# A helical minibinder against an Ikedavirus holin

The starting design was an 89-residue helical minibinder, modelled with its third helix lying along the helices of an Ikedavirus holin. All structures and outcomes here were computed predictions, untested by experiment.

Target: MKLGIPWPALIPRVITGLWGMWSAATSYAYLHETPSALEATETFLRLPIWEVWAIVTVTLVLGSVSPPFGPAWLQWVGAGLRTVGMAMCAGLLLAWSTEFFTADMARGWVTGKNYLMLSVLAMITAMSVSVNRFDLFAPTTPDMDLEVGGELRS

Starting design: MKEKEQLEKDIDELEKALLEFLKFLFFNPDASIEEDLEELSKFLEKAKEFIDKNKDNKPETLQAIALLYAVITAFSGYVEAREEAKKKK

Backbone model:
């Protein structure tokens, strides 16, 4: 990247941003109506489903735009926002999967399995975006060996 | 009607347990992992109680399982981020 932002810092933010756009589209899709198959989630959370996804969207967007530099507390807040946003995605998607598996509708299991897969992906993603920098290619350098590493620069 | 009212009370208890756990994490950033796990186990016990009480309300118990999954996911990330911060000292 020619903008001076290192690749490891981009990965959590780009991934979170893509999930945020998807969450925004999801919130918009249910702005005016909630399918009857999803009533259990609204009953349990006691909020309209579009509002729930809007909260997720705000959380993910704020985490996505958090700077990879600056004071440690800002990086900590950004990592927390990304993690919590993805955890909410994972939980909501699992909740939706269970509603579609238990719904009395034709091919409900098709939709249910899709949301289940997305939920697992969101859970794995939450662990990937919880760090300020994610390095896929540094298997031999734990954080304590990086005396000049990113989180150590605070 | 009575069952719906009882469900809402059970949800309120679960919500209270979640809020107590979140308050602990917020007000005790210096807590050890053992203290965090103890507080998490208190929430998990309340979630188990919810599921046991409401297992005939299958949609709601599945929602509670999804909540457990979300809390564990968020807790794992929280612990990792905090342990990284402690290493920086």

Binder residues Ile11, Leu14, Phe50, Gln63, Ala64 and Leu67 gathered around target Phe44, while binder Asp12 and Glu15 formed salt bridges with target Arg46. Farther along, binder Tyr69 lay against target Leu94 and Met123, and binder Tyr78 and Arg82 met target Trp76.

Each variant was made from, and compared with, the template: the best binder design up to that point.

## I11F, Q63N and A70E

Ile11 had touched target Phe44 and Arg46, Gln63 had hydrogen-bonded to target Thr41 and Ala95, and Ala70 had grazed target Ala87 and Gly91. Together, the mutations were predicted to impair binding severely. No reliable pose emerged. A charge facing nonpolar surface, a shortened amide or a bulky ring could each have been responsible.

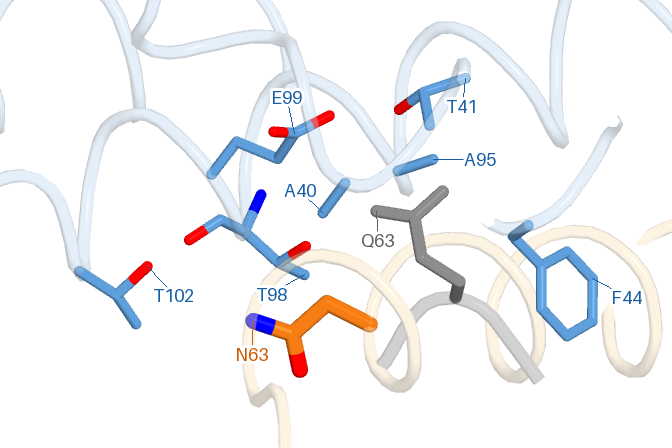
Q63N overlaid on the earlier pose near target Thr41, Phe44 and Ala95, with the old side chain gray, the new one orange and target residues blue. In every panel, a dashed line is a polar contact in that particular model; some don't hold up in repeat predictions, and the text doesn't count them.

## E8Q and Y69G

Glu8 had brushed target Arg46; Tyr69 had covered target Ala90, Gly91, Leu94 and Met123 and hydrogen-bonded to Ser119. Predicted binding was greatly impaired, and the binder could not be placed confidently. Glycine removes the side chain and destabilizes helices, making Y69G the likelier cause.

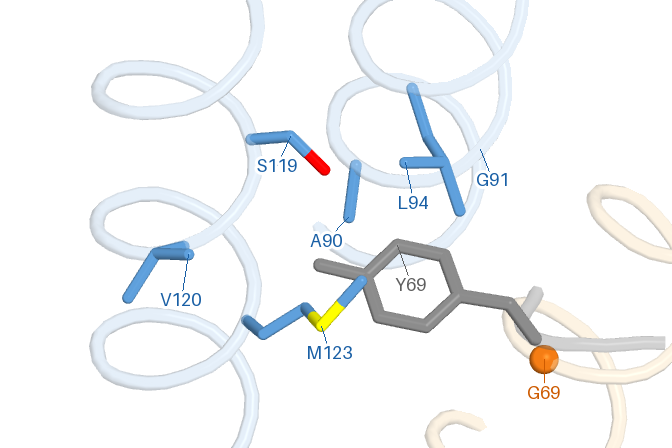
Y69G beside target Leu94, Ser119 and Met123.

## E8D and E80I

Both glutamates had made only glancing contacts, Glu8 with target Arg46 and Glu80 with target Met127, Ser130 and Val131. This variant was predicted to improve binding and became the template. Asp8 made a backbone hydrogen bond with Arg46, Ile80 rested on Met127, and binder Ala81 reached Ser130. Isoleucine plausibly suited the nonpolar methionine better than glutamate had.

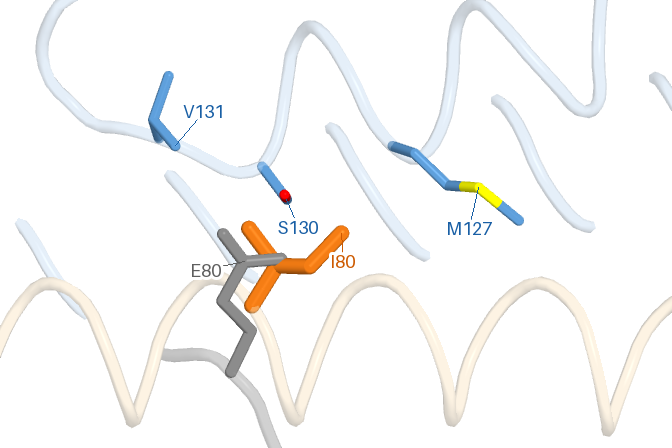
E80I beside target Met127, Ser130 and Val131.

## A64V and A74R

Ala64 had sat against target Phe44, and Ala74 had skimmed target Thr83 and Ala87. The pair sharply impaired modelled binding, leaving no dependable pose. Valine may have crowded Phe44, or arginine may have brought charge into a largely nonpolar patch.

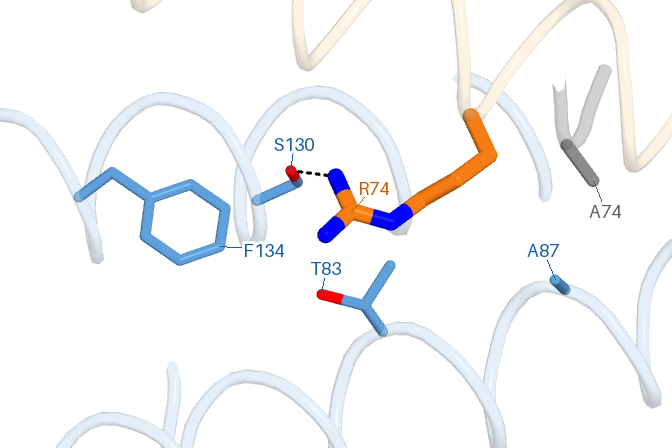
A74R near target Thr83 and Ala87.

## E84D and K88R

Glu84 had touched target Val131 and hydrogen-bonded to the backbone of target Asn132; Lys88 had no lasting partner. Predicted binding improved, so both mutations were kept. Asp84 preserved those contacts, while Arg88 lay against target Arg133. Arginines can stack despite their like charges, but the contacts did not clearly explain the gain.

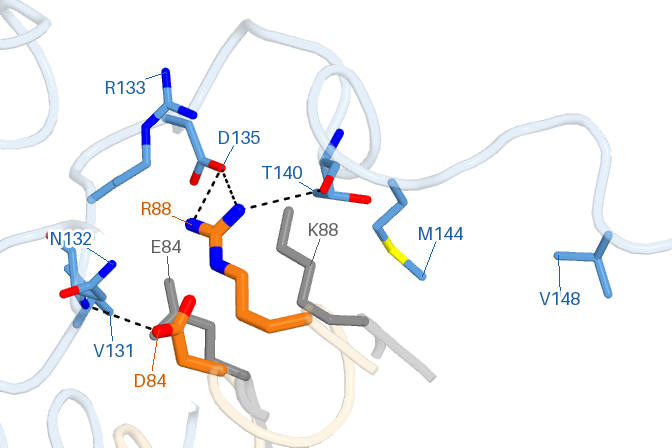
E84D and K88R near target Val131, Asn132 and Arg133.

## F50M and A66L

Phe50 had contacted target Phe44, and Ala66 had nestled against target Leu94 and Ala95. A large impairment of binding was predicted, with no trustworthy pose. Leucine may have been too big for the space between the helices, although losing the Phe50 ring could also have mattered.

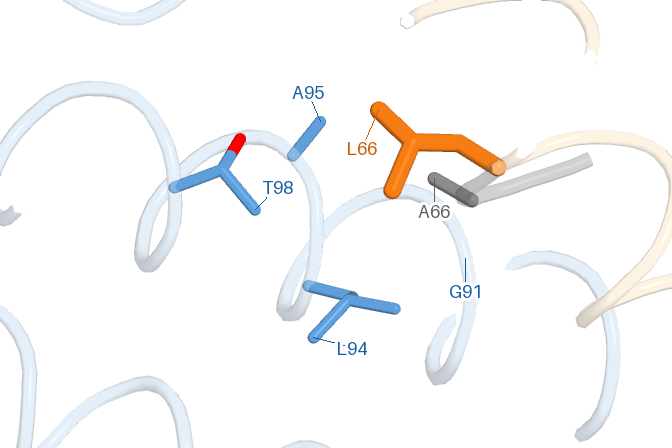
A66L beside target Leu94 and Ala95.

## I11W and L67Y

Ile11 and Leu67 had both flanked target Phe44, with Ile11 also reaching target Arg46. These mutations were predicted to impair binding heavily. The binder's placement became uncertain, perhaps because the large rings overfilled the pocket for Phe44.

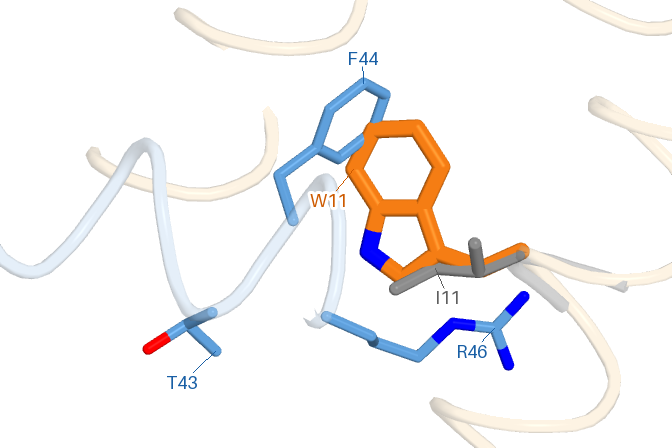
I11W overlaid on the earlier pose near target Thr43, Phe44 and Arg46.

## A74L and A81M

Ala74 had scarcely reached target Thr83 and Ala87, while Ala81 had touched target Ser130. Computed binding improved, and the template took both mutations. Leu74 met target Thr83 and Val84, and Met81 stretched across target Trp76, Ala79, Gly80, Thr83 and Ser130. The longer hydrophobic side chains probably filled space the alanines had left empty.

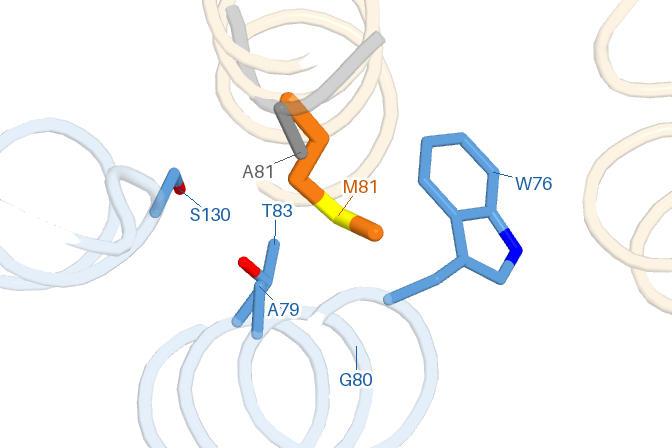
A81M among target Trp76, Ala79, Gly80, Thr83 and Ser130.

## E60D and R82K

Glu60 had lightly touched target Thr43 and Phe44, and Arg82 had leaned on target Trp76. Predicted binding was essentially unchanged, and the template stood. Asp60 still grazed Phe44 and Lys82 still met Trp76, so conserving charge and contact apparently changed little.

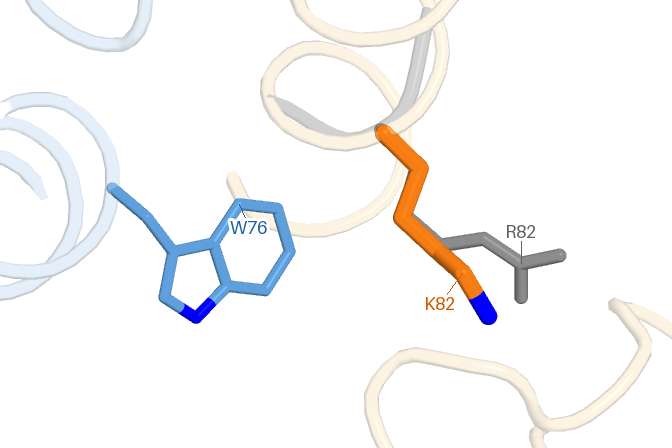
R82K beside target Trp76.

## L14I, Q63F and M81E

Leu14 had touched target Phe44, Gln63 had hydrogen-bonded to target Thr41 and Glu99 in this template, and Met81 had spanned target Trp76 to Ser130. The combination was predicted to impair binding greatly. Ile14 kept its contact, but Phe63 packed without hydrogen bonds. Glu81 bonded to the backbone of target Gly80 yet lost target Thr83 and Ser130. Lost polar bonds at 63 and added charge at 81 were both plausible costs.

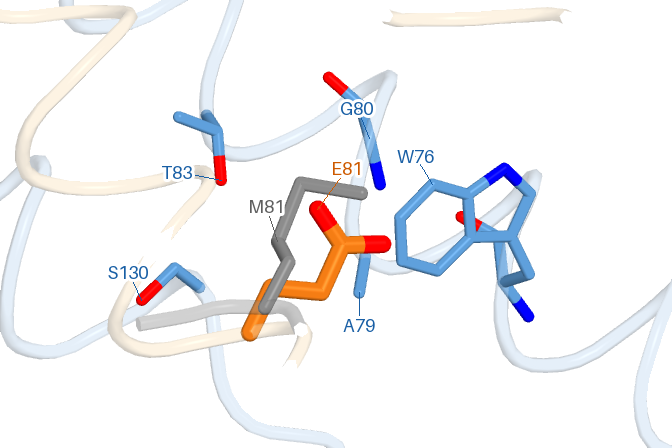
M81E among target Trp76, Ala79, Gly80, Thr83 and Ser130.

## E60D and K87V

Glu60 had skirted target Thr43 and Phe44, and Lys87 had made no consistent contact. Modelled binding stayed level, and neither mutation was kept. Asp60 remained marginal and Val87 found no partner, which probably explained the indifference.

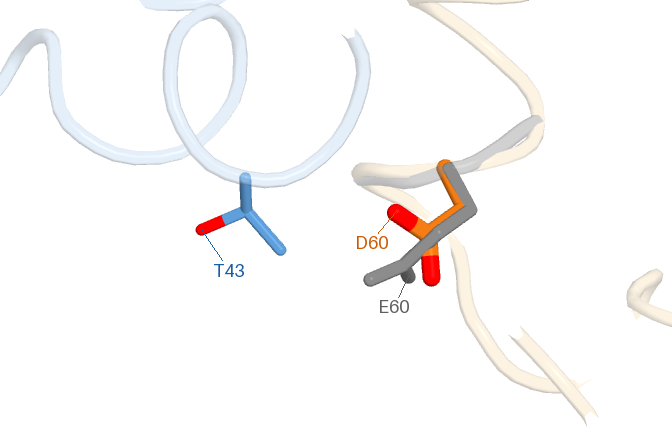
E60D near target Thr43.

## E15W and Q63F

Glu15 had formed a salt bridge with target Arg46, and Gln63 had bonded to target Thr41 and Glu99. The prediction was impaired binding. Trp15 and Phe63 both contacted target Phe44 and Leu45, and Trp15 hydrogen-bonded to the Phe44 backbone. These additions apparently did not repay the lost salt bridge and glutamine hydrogen bonds.

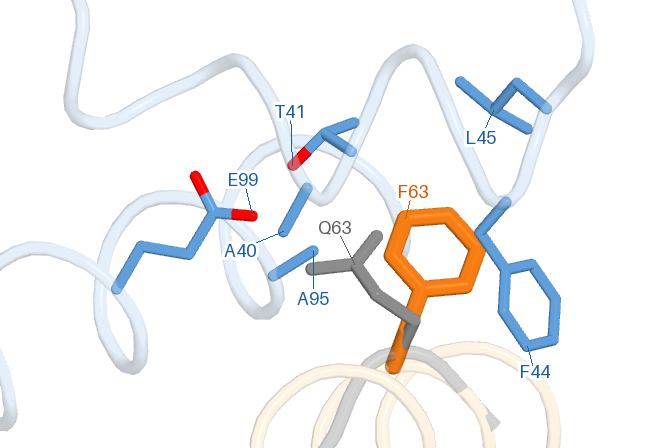
Q63F near target Thr41, Phe44, Leu45 and Ala95.

## F50Y and L67A

Phe50 and Leu67 had both pressed on target Phe44. Little changed in predicted binding, so the template was retained. Tyr50 and Ala67 still reached Phe44; binder Ala64 lost it, while binder Asp8 gained a salt bridge with target Arg46. Leucine's full bulk seemed dispensable, at least alongside Tyr50.

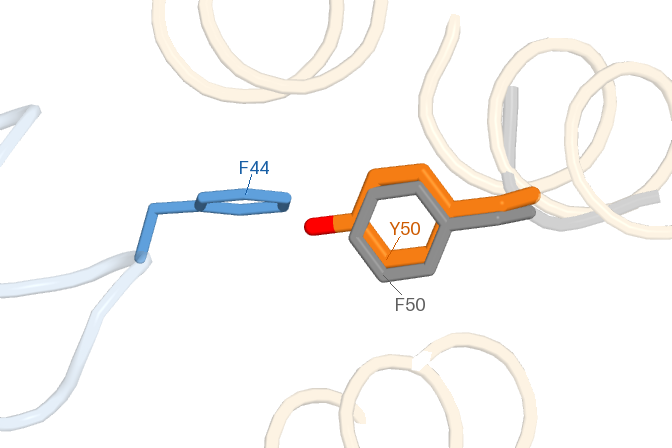
F50Y beside target Phe44.

## P59K, E60M and Y69H

Pro59 had grazed target Ala40, Glu60 had brushed target Thr43 and Phe44, and Tyr69 had bonded to target Ser119. The mutations were predicted to improve binding and were carried forward. Lys59 settled against Ala40, and Met60 covered Ala40, Thr43 and Phe44. His69 kept a hydrogen bond to Ser119 and contact with target Ala90, Leu94 and Met123. Fuller packing around Phe44 may have helped, though no mutation was tested alone.

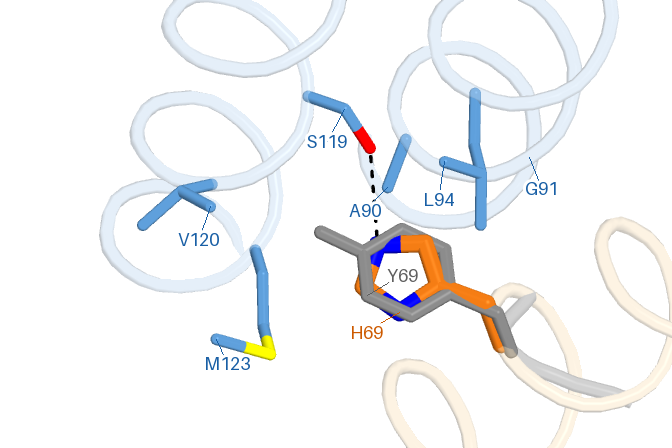
Y69H beside target Ala90, Leu94, Ser119 and Met123.

## A66S and A85M

Ala66 had rested on target Leu94 and Ala95, and Ala85 on target Trp76. Computed binding held about steady, and the variant was set aside. Ser66 added a hydrogen bond to the Ala95 backbone and Met85 reached target Ala72, but binder Gln63 lost its packing against Ala95. Gains and losses may have cancelled.

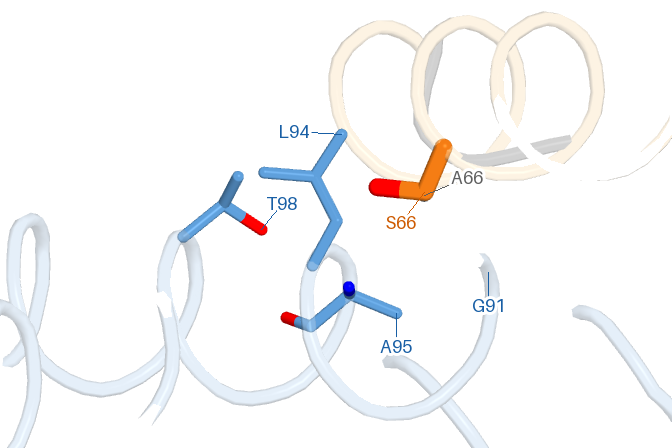
A66S beside target Leu94 and Ala95.

## E8D, P59K, E60M, Y69H, A74L, E80I, A81M, E84D and K88R together

The best design was the P59K, E60M and Y69H variant, which carried all these mutations and was predicted to bind far better than the starting design.

Final design: MKEKEQLDKDIDELEKALLEFLKFLFFNPDASIEEDLEELSKFLEKAKEFIDKNKDNKKMTLQAIALLHAVITLFSGYVIMREDAKKRK

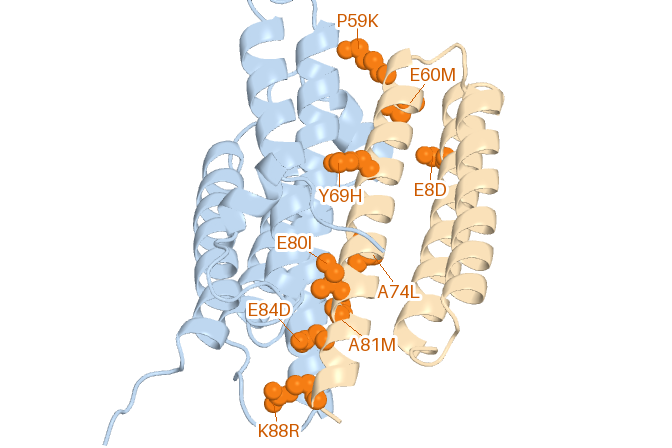
The final complex, with the target pale blue, the binder pale orange and mutated side chains as orange spheres.

## What this target wanted

The predictions favored a largely hydrophobic pocket for target Phe44, built from binder positions 11, 14, 50, 60, 64 and 67, with acidic residues at 12 and 15 facing target Arg46. Along the binder's third helix, they favored hydrogen-bonding glutamine at 63, a small residue at 66, and a ring at 69 able to bond to target Ser119. Hydrophobic side chains at binder positions 74, 80 and 81 extended the interface over target Val84, Met127 and Trp76.

Variants fared poorly in the predictions when they carried aromatics at 11 or 63, extra hydrophobic bulk at 64 or 66, glycine at 69, or charge at 70, 74 or 81. Because mutations always came in groups, each of these preferences remained an inference.